Side-chain swaps in a minibinder against a bacterial four-helix bundle protein

The binder covers a mostly helical surface of a bacterial four-helix bundle protein, where a patch of aliphatic and aromatic side chains is bordered by glutamates.

Target sequence: MKYKIEEETNCLVEEATDDLRERTTQFALRIIKLYGSLPKSTEAQVIGKQILRSGTSVGANYRENRRARSNSEFIAKLGICLQELDETSYWLELLVEAEIVPSKKLENLQDETNQLLAIFTTISKKAKGLKK

Starting binder, 94 residues: MEKLIRQVKFIMKKIRASREEGVDVKMFKREIKKGRALVIEAFGDTDDNNQIIIKFLALFVFVKRAKEDPKKLNMYLRKALRKGEEILRIIYAN

Co-folded model of the target and the binder:
């Protein structure tokens, strides 16, 4: 039955999109939790505010991407998500390298940041290939 | 404000000397902490304050890397020195 096959295919596409929407929401919640656990020192609070903005913006920009009306708009919106992830990665690295937070406490969040970077990069490359 | 400028210039002088004298990470950590305290006193809680604080942290990271990787000593000391210059530019713009 053609309708069921097309519906199953659309469901898989929506499920993949919903997974990333949920995953970036969970990433934002982990960033919020990190911010709340930071030392109250000035340097920790300054970096914390930066990471709170950049880390929560990933999901916000991804949600805007779902309303893209062209492949070029989709690619541009993914670029913004990548920029926010790169910035978040830098802030996490700075927290560790400047000895504000122990490396062990941030390993999982840094790994998730890197995984999201890889996922969004792959999606961006595929979207650029379709432009052919 | 004058105290902050002297502290930044002192840190930059120590960066320039580190090629010949070696990198004293503990000294830099102490002096940068003094610099951050002076920023808070001079600027309060402002966007310029936040940018200077971030640049002090980046400066410290480059000093640590200079100690940890002797093959890239000059590169990291140069990057640390540029952060000091960026801090001074923010100070002088106010």
């Amino acid at each position: 039955m053609k309708y069921k096959i097309e519906e199953e295919t659309n469901c898989l596409v929506e499920e993949a999109t919903d997974d990333l929407r949920e995953r970036t929401t969970q990433f934002a919640l982990r960033i919020i939790k990190l911010y709340g656990s930071l030392p109250k020192s000035t340097e920790a609070q300054v970096i914390g505010k930066q990471i709170l903005r950049s880390g929560t913006s990933v999901g916000a920009n991804y949600r805007e991407n779902r309303r893209a009306r062209s492949n070029s708009e989709f690619i541009a919106k993914l670029g913004i998500c990548l920029q926010e992830l790169d910035e978040t990665s830098y802030w996490l690295e700075l927290l560790v390298e400047a000895e504000i937070v122990p490396s062990k406490k941030l390993e999982n969040l840094q790994d998730e940041t890197n995984q999201l970077l890889a996922i969004f990069t792959t999606i961006s490359k595929k979207a650029k290939g379709l432009k052919k | 404000m004058e105290k902050l400028i002297r502290q930044v210039k002192f840190i930059m002088k120590k960066i320039r000397a580190s090629r010949e004298e070696g990198v004293d990470v503990k000294m830099f950590k102490r002096e940068i902490k003094k610099g951050r305290a002076l920023v808070i006193e001079a600027f309060g809680d402002t966007d310029d304050n936040n940018q200077i604080i971030i640049k002090f942290l980046a400066l410290f990271v480059f000093v640590k890397r200079a100690k940890e990787d002797p093959k890239k000593l000059n590169m990291y000391l140069r990057k640390a020195l540029r952060k000091g210059e960026e801090i001074l530019r923010i100070i002088y713009a106010n």

The binder's third helix lays N50, I53, I54, L57, F60 and V61 across this patch, which includes target V46, I47, W91, L94, A98 and I100. Around it, binder R36 pairs with target E43, K29 and K64 with E99, and R65 with E93 and E97. All structures and outcomes here come from computation, not from measurement. Each variant is made from the current lead, initially the starting binder, and judged against it.

1. F60K is predicted to be very harmful. The binder's phenylalanine rests against target A98 and E99, and with lysine the binder cannot be placed reliably. Although lysine could in principle pair with E99, charge appears to be a poor substitute for the ring's broad surface.

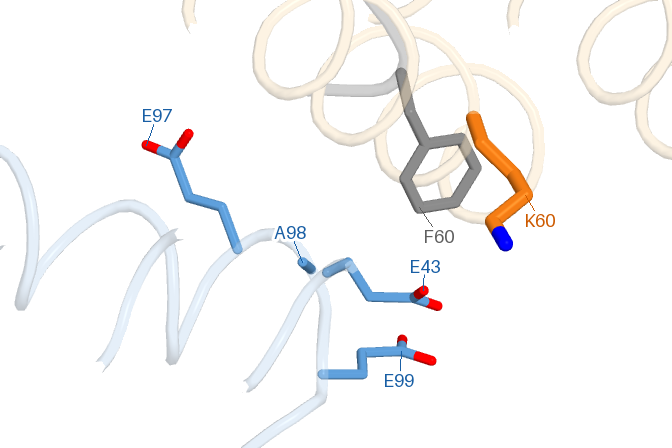
F60K near target E97, A98 and E99, with the old side chain gray, the new one orange and target residues blue. Dashes in these pictures mark polar contacts in a single prediction; the text goes by what most predictions agree on, which may be fewer bonds.

2. L57R gives a far poorer predicted binder. The leucine sits among target E43, I47, L94, A98 and I100, whereas the variant has no dependable docked structure. A long, charged arginine is probably hard to accommodate in this largely nonpolar site.

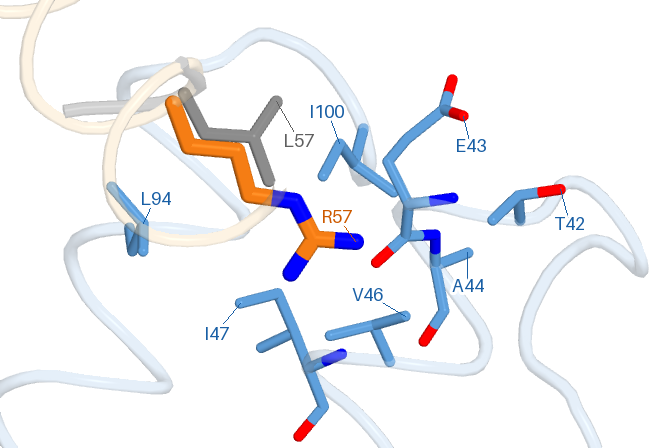
L57R laid onto the earlier pose, near target E43, I47, L94 and I100.

3. V61H is predicted to destabilize the complex severely. Binder V61 lies against target E97 and A98, and histidine leaves the binding mode uncertain. Its larger, more polar ring may not fit where the helices meet.

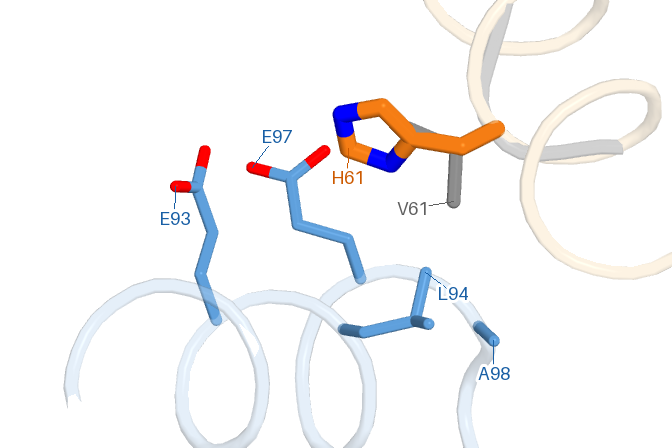
V61H laid onto the earlier pose, near target E97 and A98.

4. R65V brings a large predicted loss. The arginine forms salt bridges with target E93 and E97, which a short, neutral valine cannot make. No convincing complex emerges, suggesting that this pairing helps anchor the third helix.

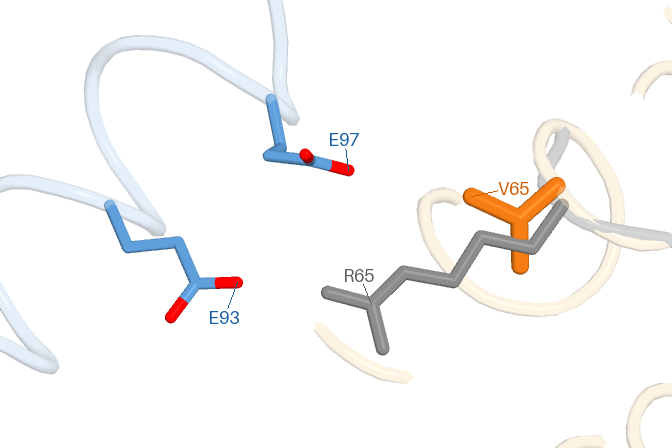
R65V laid onto the earlier pose, near target E93 and E97.

5. With L57Y, the design is predicted to bind much worse. Tyrosine retains considerable nonpolar surface, yet its position on the target is unresolved. As with arginine, the space beside target I47 and I100 may be too small.

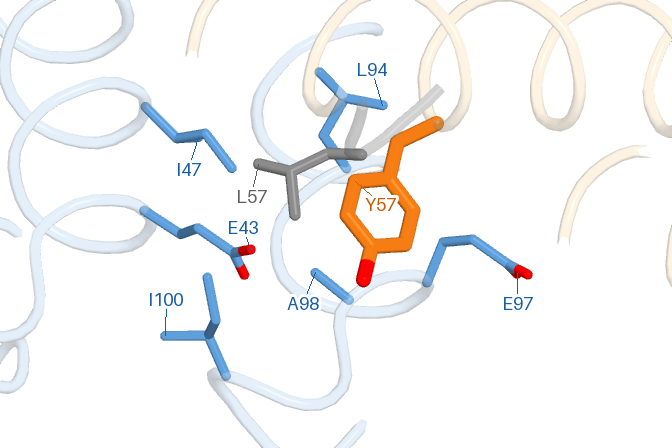
L57Y among target E43, I47, L94 and I100.

6. V61L is predicted to be highly harmful. Leucine adds just one carbon and moves the branch point outward, but the binder no longer docks reliably. The valine's contact with target E97 and A98 seems to depend on shape as well as hydrophobicity.

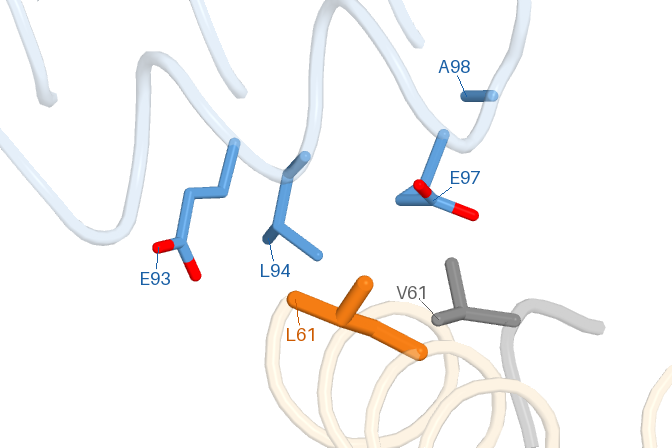
V61L beside target E93, L94, E97 and A98.

7. A58E yields a large predicted gain and becomes the current lead. On the third helix, alanine only grazes target Y90 and L94; glutamate lies against both and hydrogen-bonds to Y90. Its reach and its ability to accept a bond from the tyrosine hydroxyl plausibly explain the gain, even though binder L57 loses contact with L94.

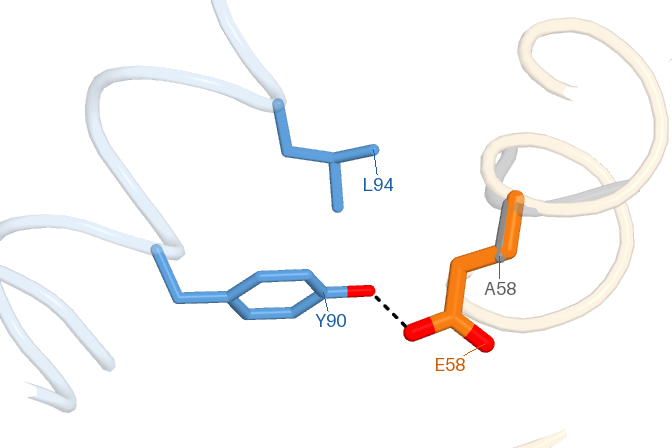
A58E beside target Y90 and L94.

8. Together, R36A, I53L and V61I are predicted to destabilize the complex greatly. The swaps remove the arginine that pairs with target E43 and reshape side chains facing target V46 and A98. No trustworthy arrangement results, and the loss cannot be assigned to any one swap.

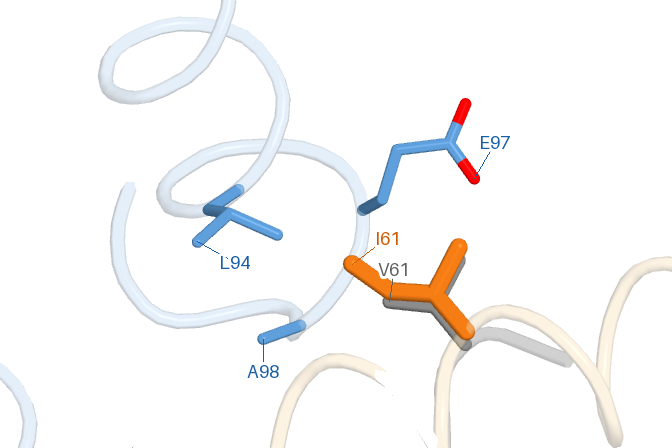
V61I beside target L94, E97 and A98.

9. V61F makes a much poorer predicted binder. A bulky ring replaces the compact valine against target E97 and A98, and the binder's placement becomes uncertain. Crowding would account for this result along with those for histidine and leucine.

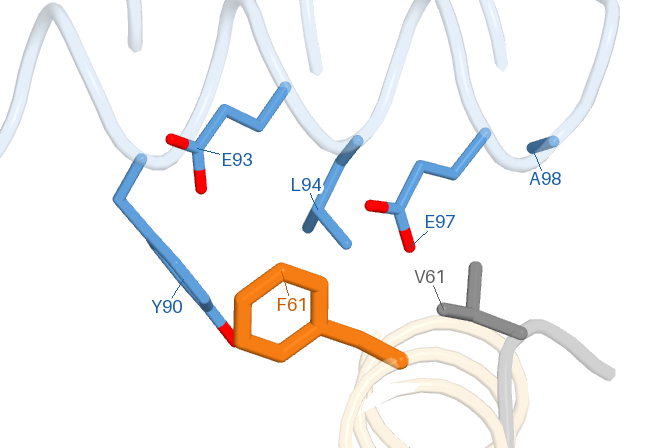
V61F near target Y90, L94, E97 and A98.

10. I40E is predicted to be harmless, without improving on the current lead, so isoleucine stays. This second-helix position touches target T42 in both designs, and glutamate adds a hydrogen bond to it. That bond may merely repay the cost of drawing a carboxylate away from water.

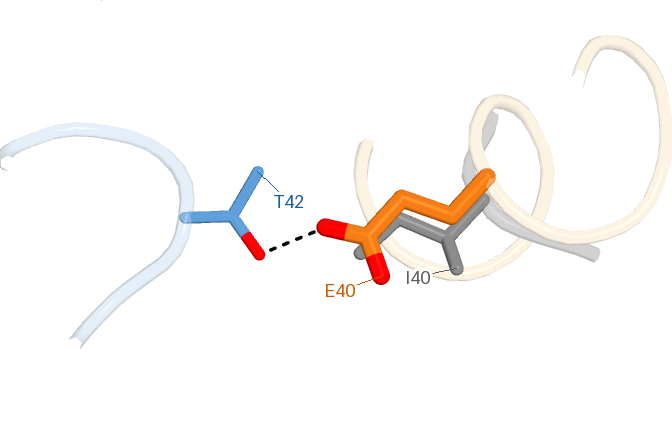
I40E beside target T42.

11. L57A is predicted to be helpful and is carried forward. Leucine contacts target E43, I47, A98 and I100, while alanine meets only L94. The reduced contact does not itself explain a gain, though a smaller residue might let the helix settle more comfortably around binder E58.

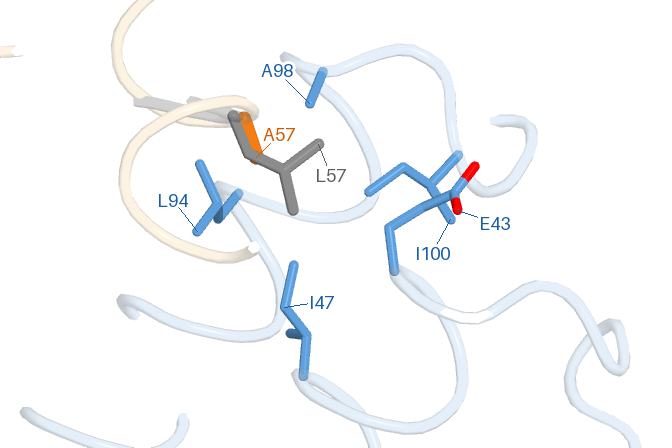
L57A among target E43, I47, L94, A98 and I100.

12. Combining R36P, E58D and F60A produces a large predicted loss. Proline touches target T42 but gives up the E43 salt bridge, and may strain the second helix. Aspartate keeps the hydrogen bond to target Y90 but loses L94, and alanine at 60 makes no lasting contact. Any of these could contribute.

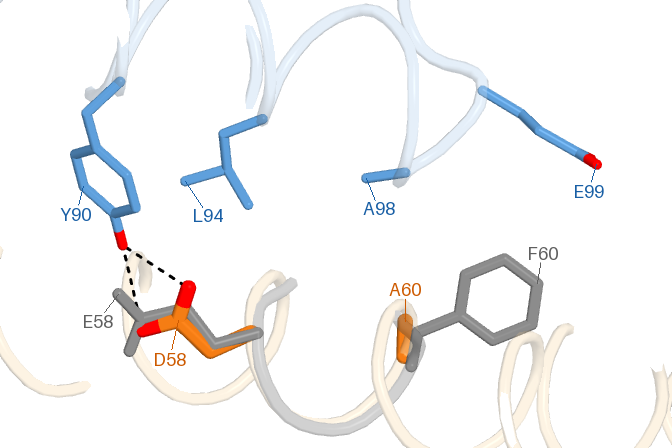
E58D and F60A near target Y90, L94, A98 and E99.

13. The variant carrying I40V, N49G and A57E is predicted to bind better and becomes the current lead. Binder V40 only brushes target T42, and position 49 has no persistent target contact before or after. E57 trades alanine's contact with target L94 for E43, I47 and I100, despite sharing E43's negative charge. The added packing may outweigh that repulsion, but no swap is isolated here.

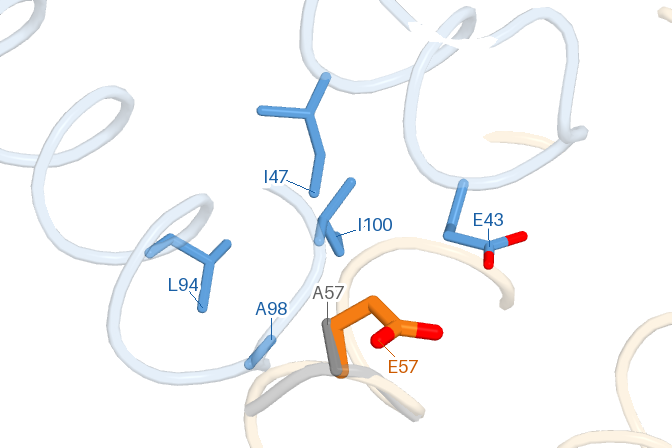
A57E among target E43, I47, L94 and I100.

14. I53H is predicted to be harmful. Histidine preserves isoleucine's contacts with target T42 and V46 but loses E43, and the salt bridge from binder loop residue D45 to target K49 also disappears. A branched aliphatic side chain seems to match this surface better than a flat, polar ring.

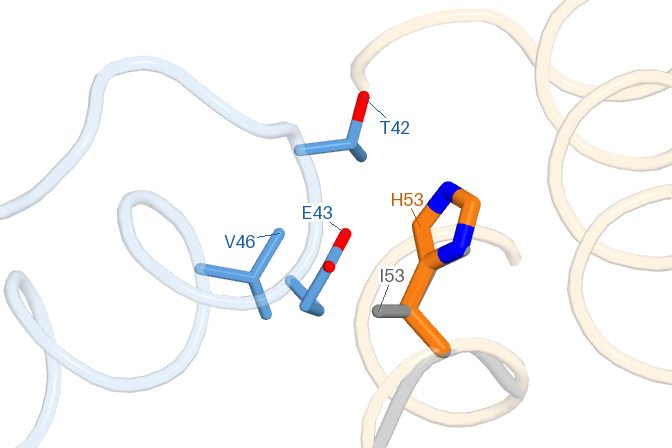
I53H beside target T42, E43 and V46.

15. On its own, E58D is predicted to destabilize the complex strongly. Glutamate bonds to target Y90 while lying against L94, and the aspartate variant lacks a well-defined binding mode. Since the charge is unchanged, the missing methylene, and hence reach, is the likely cause.

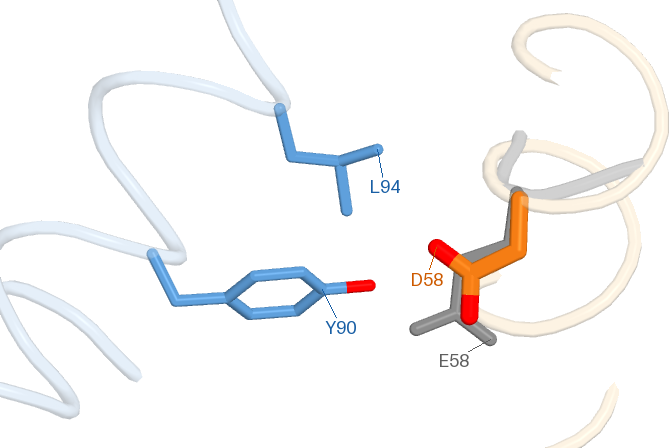
E58D laid onto the earlier pose, near target Y90 and L94.

16. V61L, now made in the current lead, again incurs a large predicted loss. This time the complex can be modelled: leucine keeps valine's contact with target E97 but loses A98. This supports the inference that larger side chains seat poorly here.

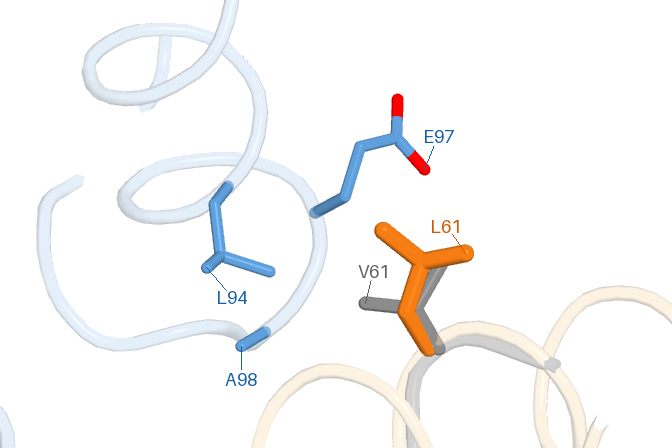
V61L beside target L94, E97 and A98.

17. The E58I variant is predicted to bind far worse. Isoleucine could offer nonpolar surface to target L94 but cannot hydrogen-bond to Y90, and no reliable placement is found. Taken with alanine and aspartate, it suggests that this position needs both length and a polar tip.

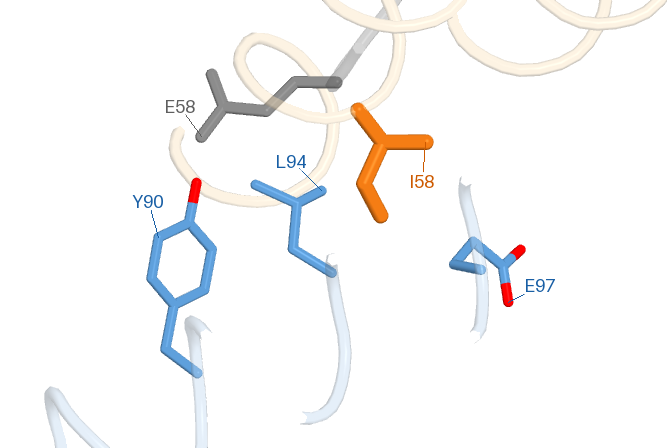
E58I near target Y90, L94 and E97.

18. R36H is predicted to be neutral and is not retained. Histidine still touches target E43, with a hydrogen bond replacing the salt bridge. Binder K33 now pairs with E43, while binder K29 exchanges its salt bridge to target E99 for a hydrogen bond to the A98 backbone. These polar contacts appear able to compensate for one another.

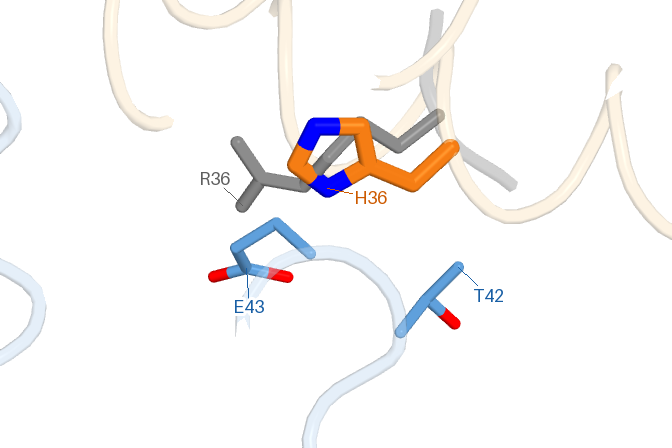
R36H beside target T42 and E43.

19. E57M gives a poorer predicted binder. Methionine keeps glutamate's contacts, removes the like-charge pairing with target E43 and also reaches L94. Binder I54 gains target I47, but binder F60 loses target E99. The contacts do not clearly explain the loss, although added bulk may shift the helix.

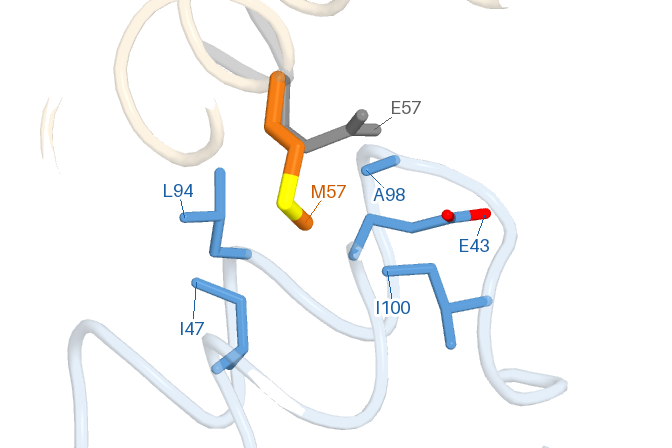
E57M among target E43, I47, L94 and I100.

The best design is variant 13, a far better predicted binder than the start, from which it differs by I40V, N49G, L57E and A58E.

Final sequence: MEKLIRQVKFIMKKIRASREEGVDVKMFKREIKKGRALVVEAFGDTDDGNQIIIKFEELFVFVKRAKEDPKKLNMYLRKALRKGEEILRIIYAN

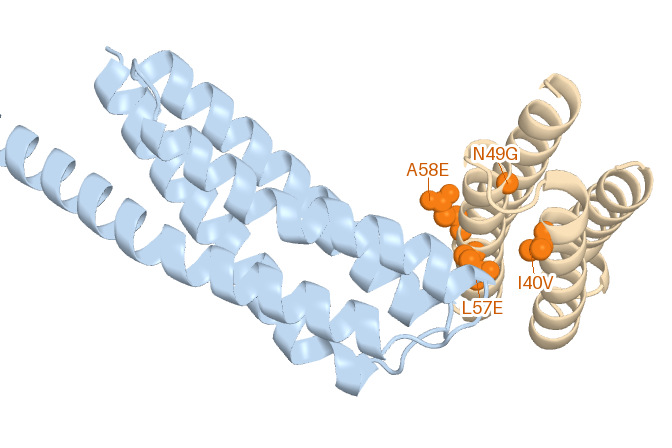
The final complex, with the target pale blue, the binder pale orange and side chains that differ from the start as orange spheres.

Against this target, the predictions favor an interface carried by the binder's third helix. They favor glutamate at 58, long enough to bond to target Y90 while lying against L94, and compact valine at 61 against target E97 and A98. Phenylalanine suits 60, arginine at 65 complements target E93 and E97, and isoleucine suits 53 beside target V46. Position 57 accommodates alanine or, in the final combination, glutamate; extra hydrophobic bulk there brings no predicted benefit.

Binder N50, I54 and K64 and the salt bridges from K29 and D45 complete the interface, though these positions are not varied. The second helix is more permissive, accepting histidine at 36 and glutamate at 40. The predictions disfavor enlarging 61, placing arginine or tyrosine at 57, shortening 58 or making it nonpolar, and giving up the ring at 60 or the arginine at 65.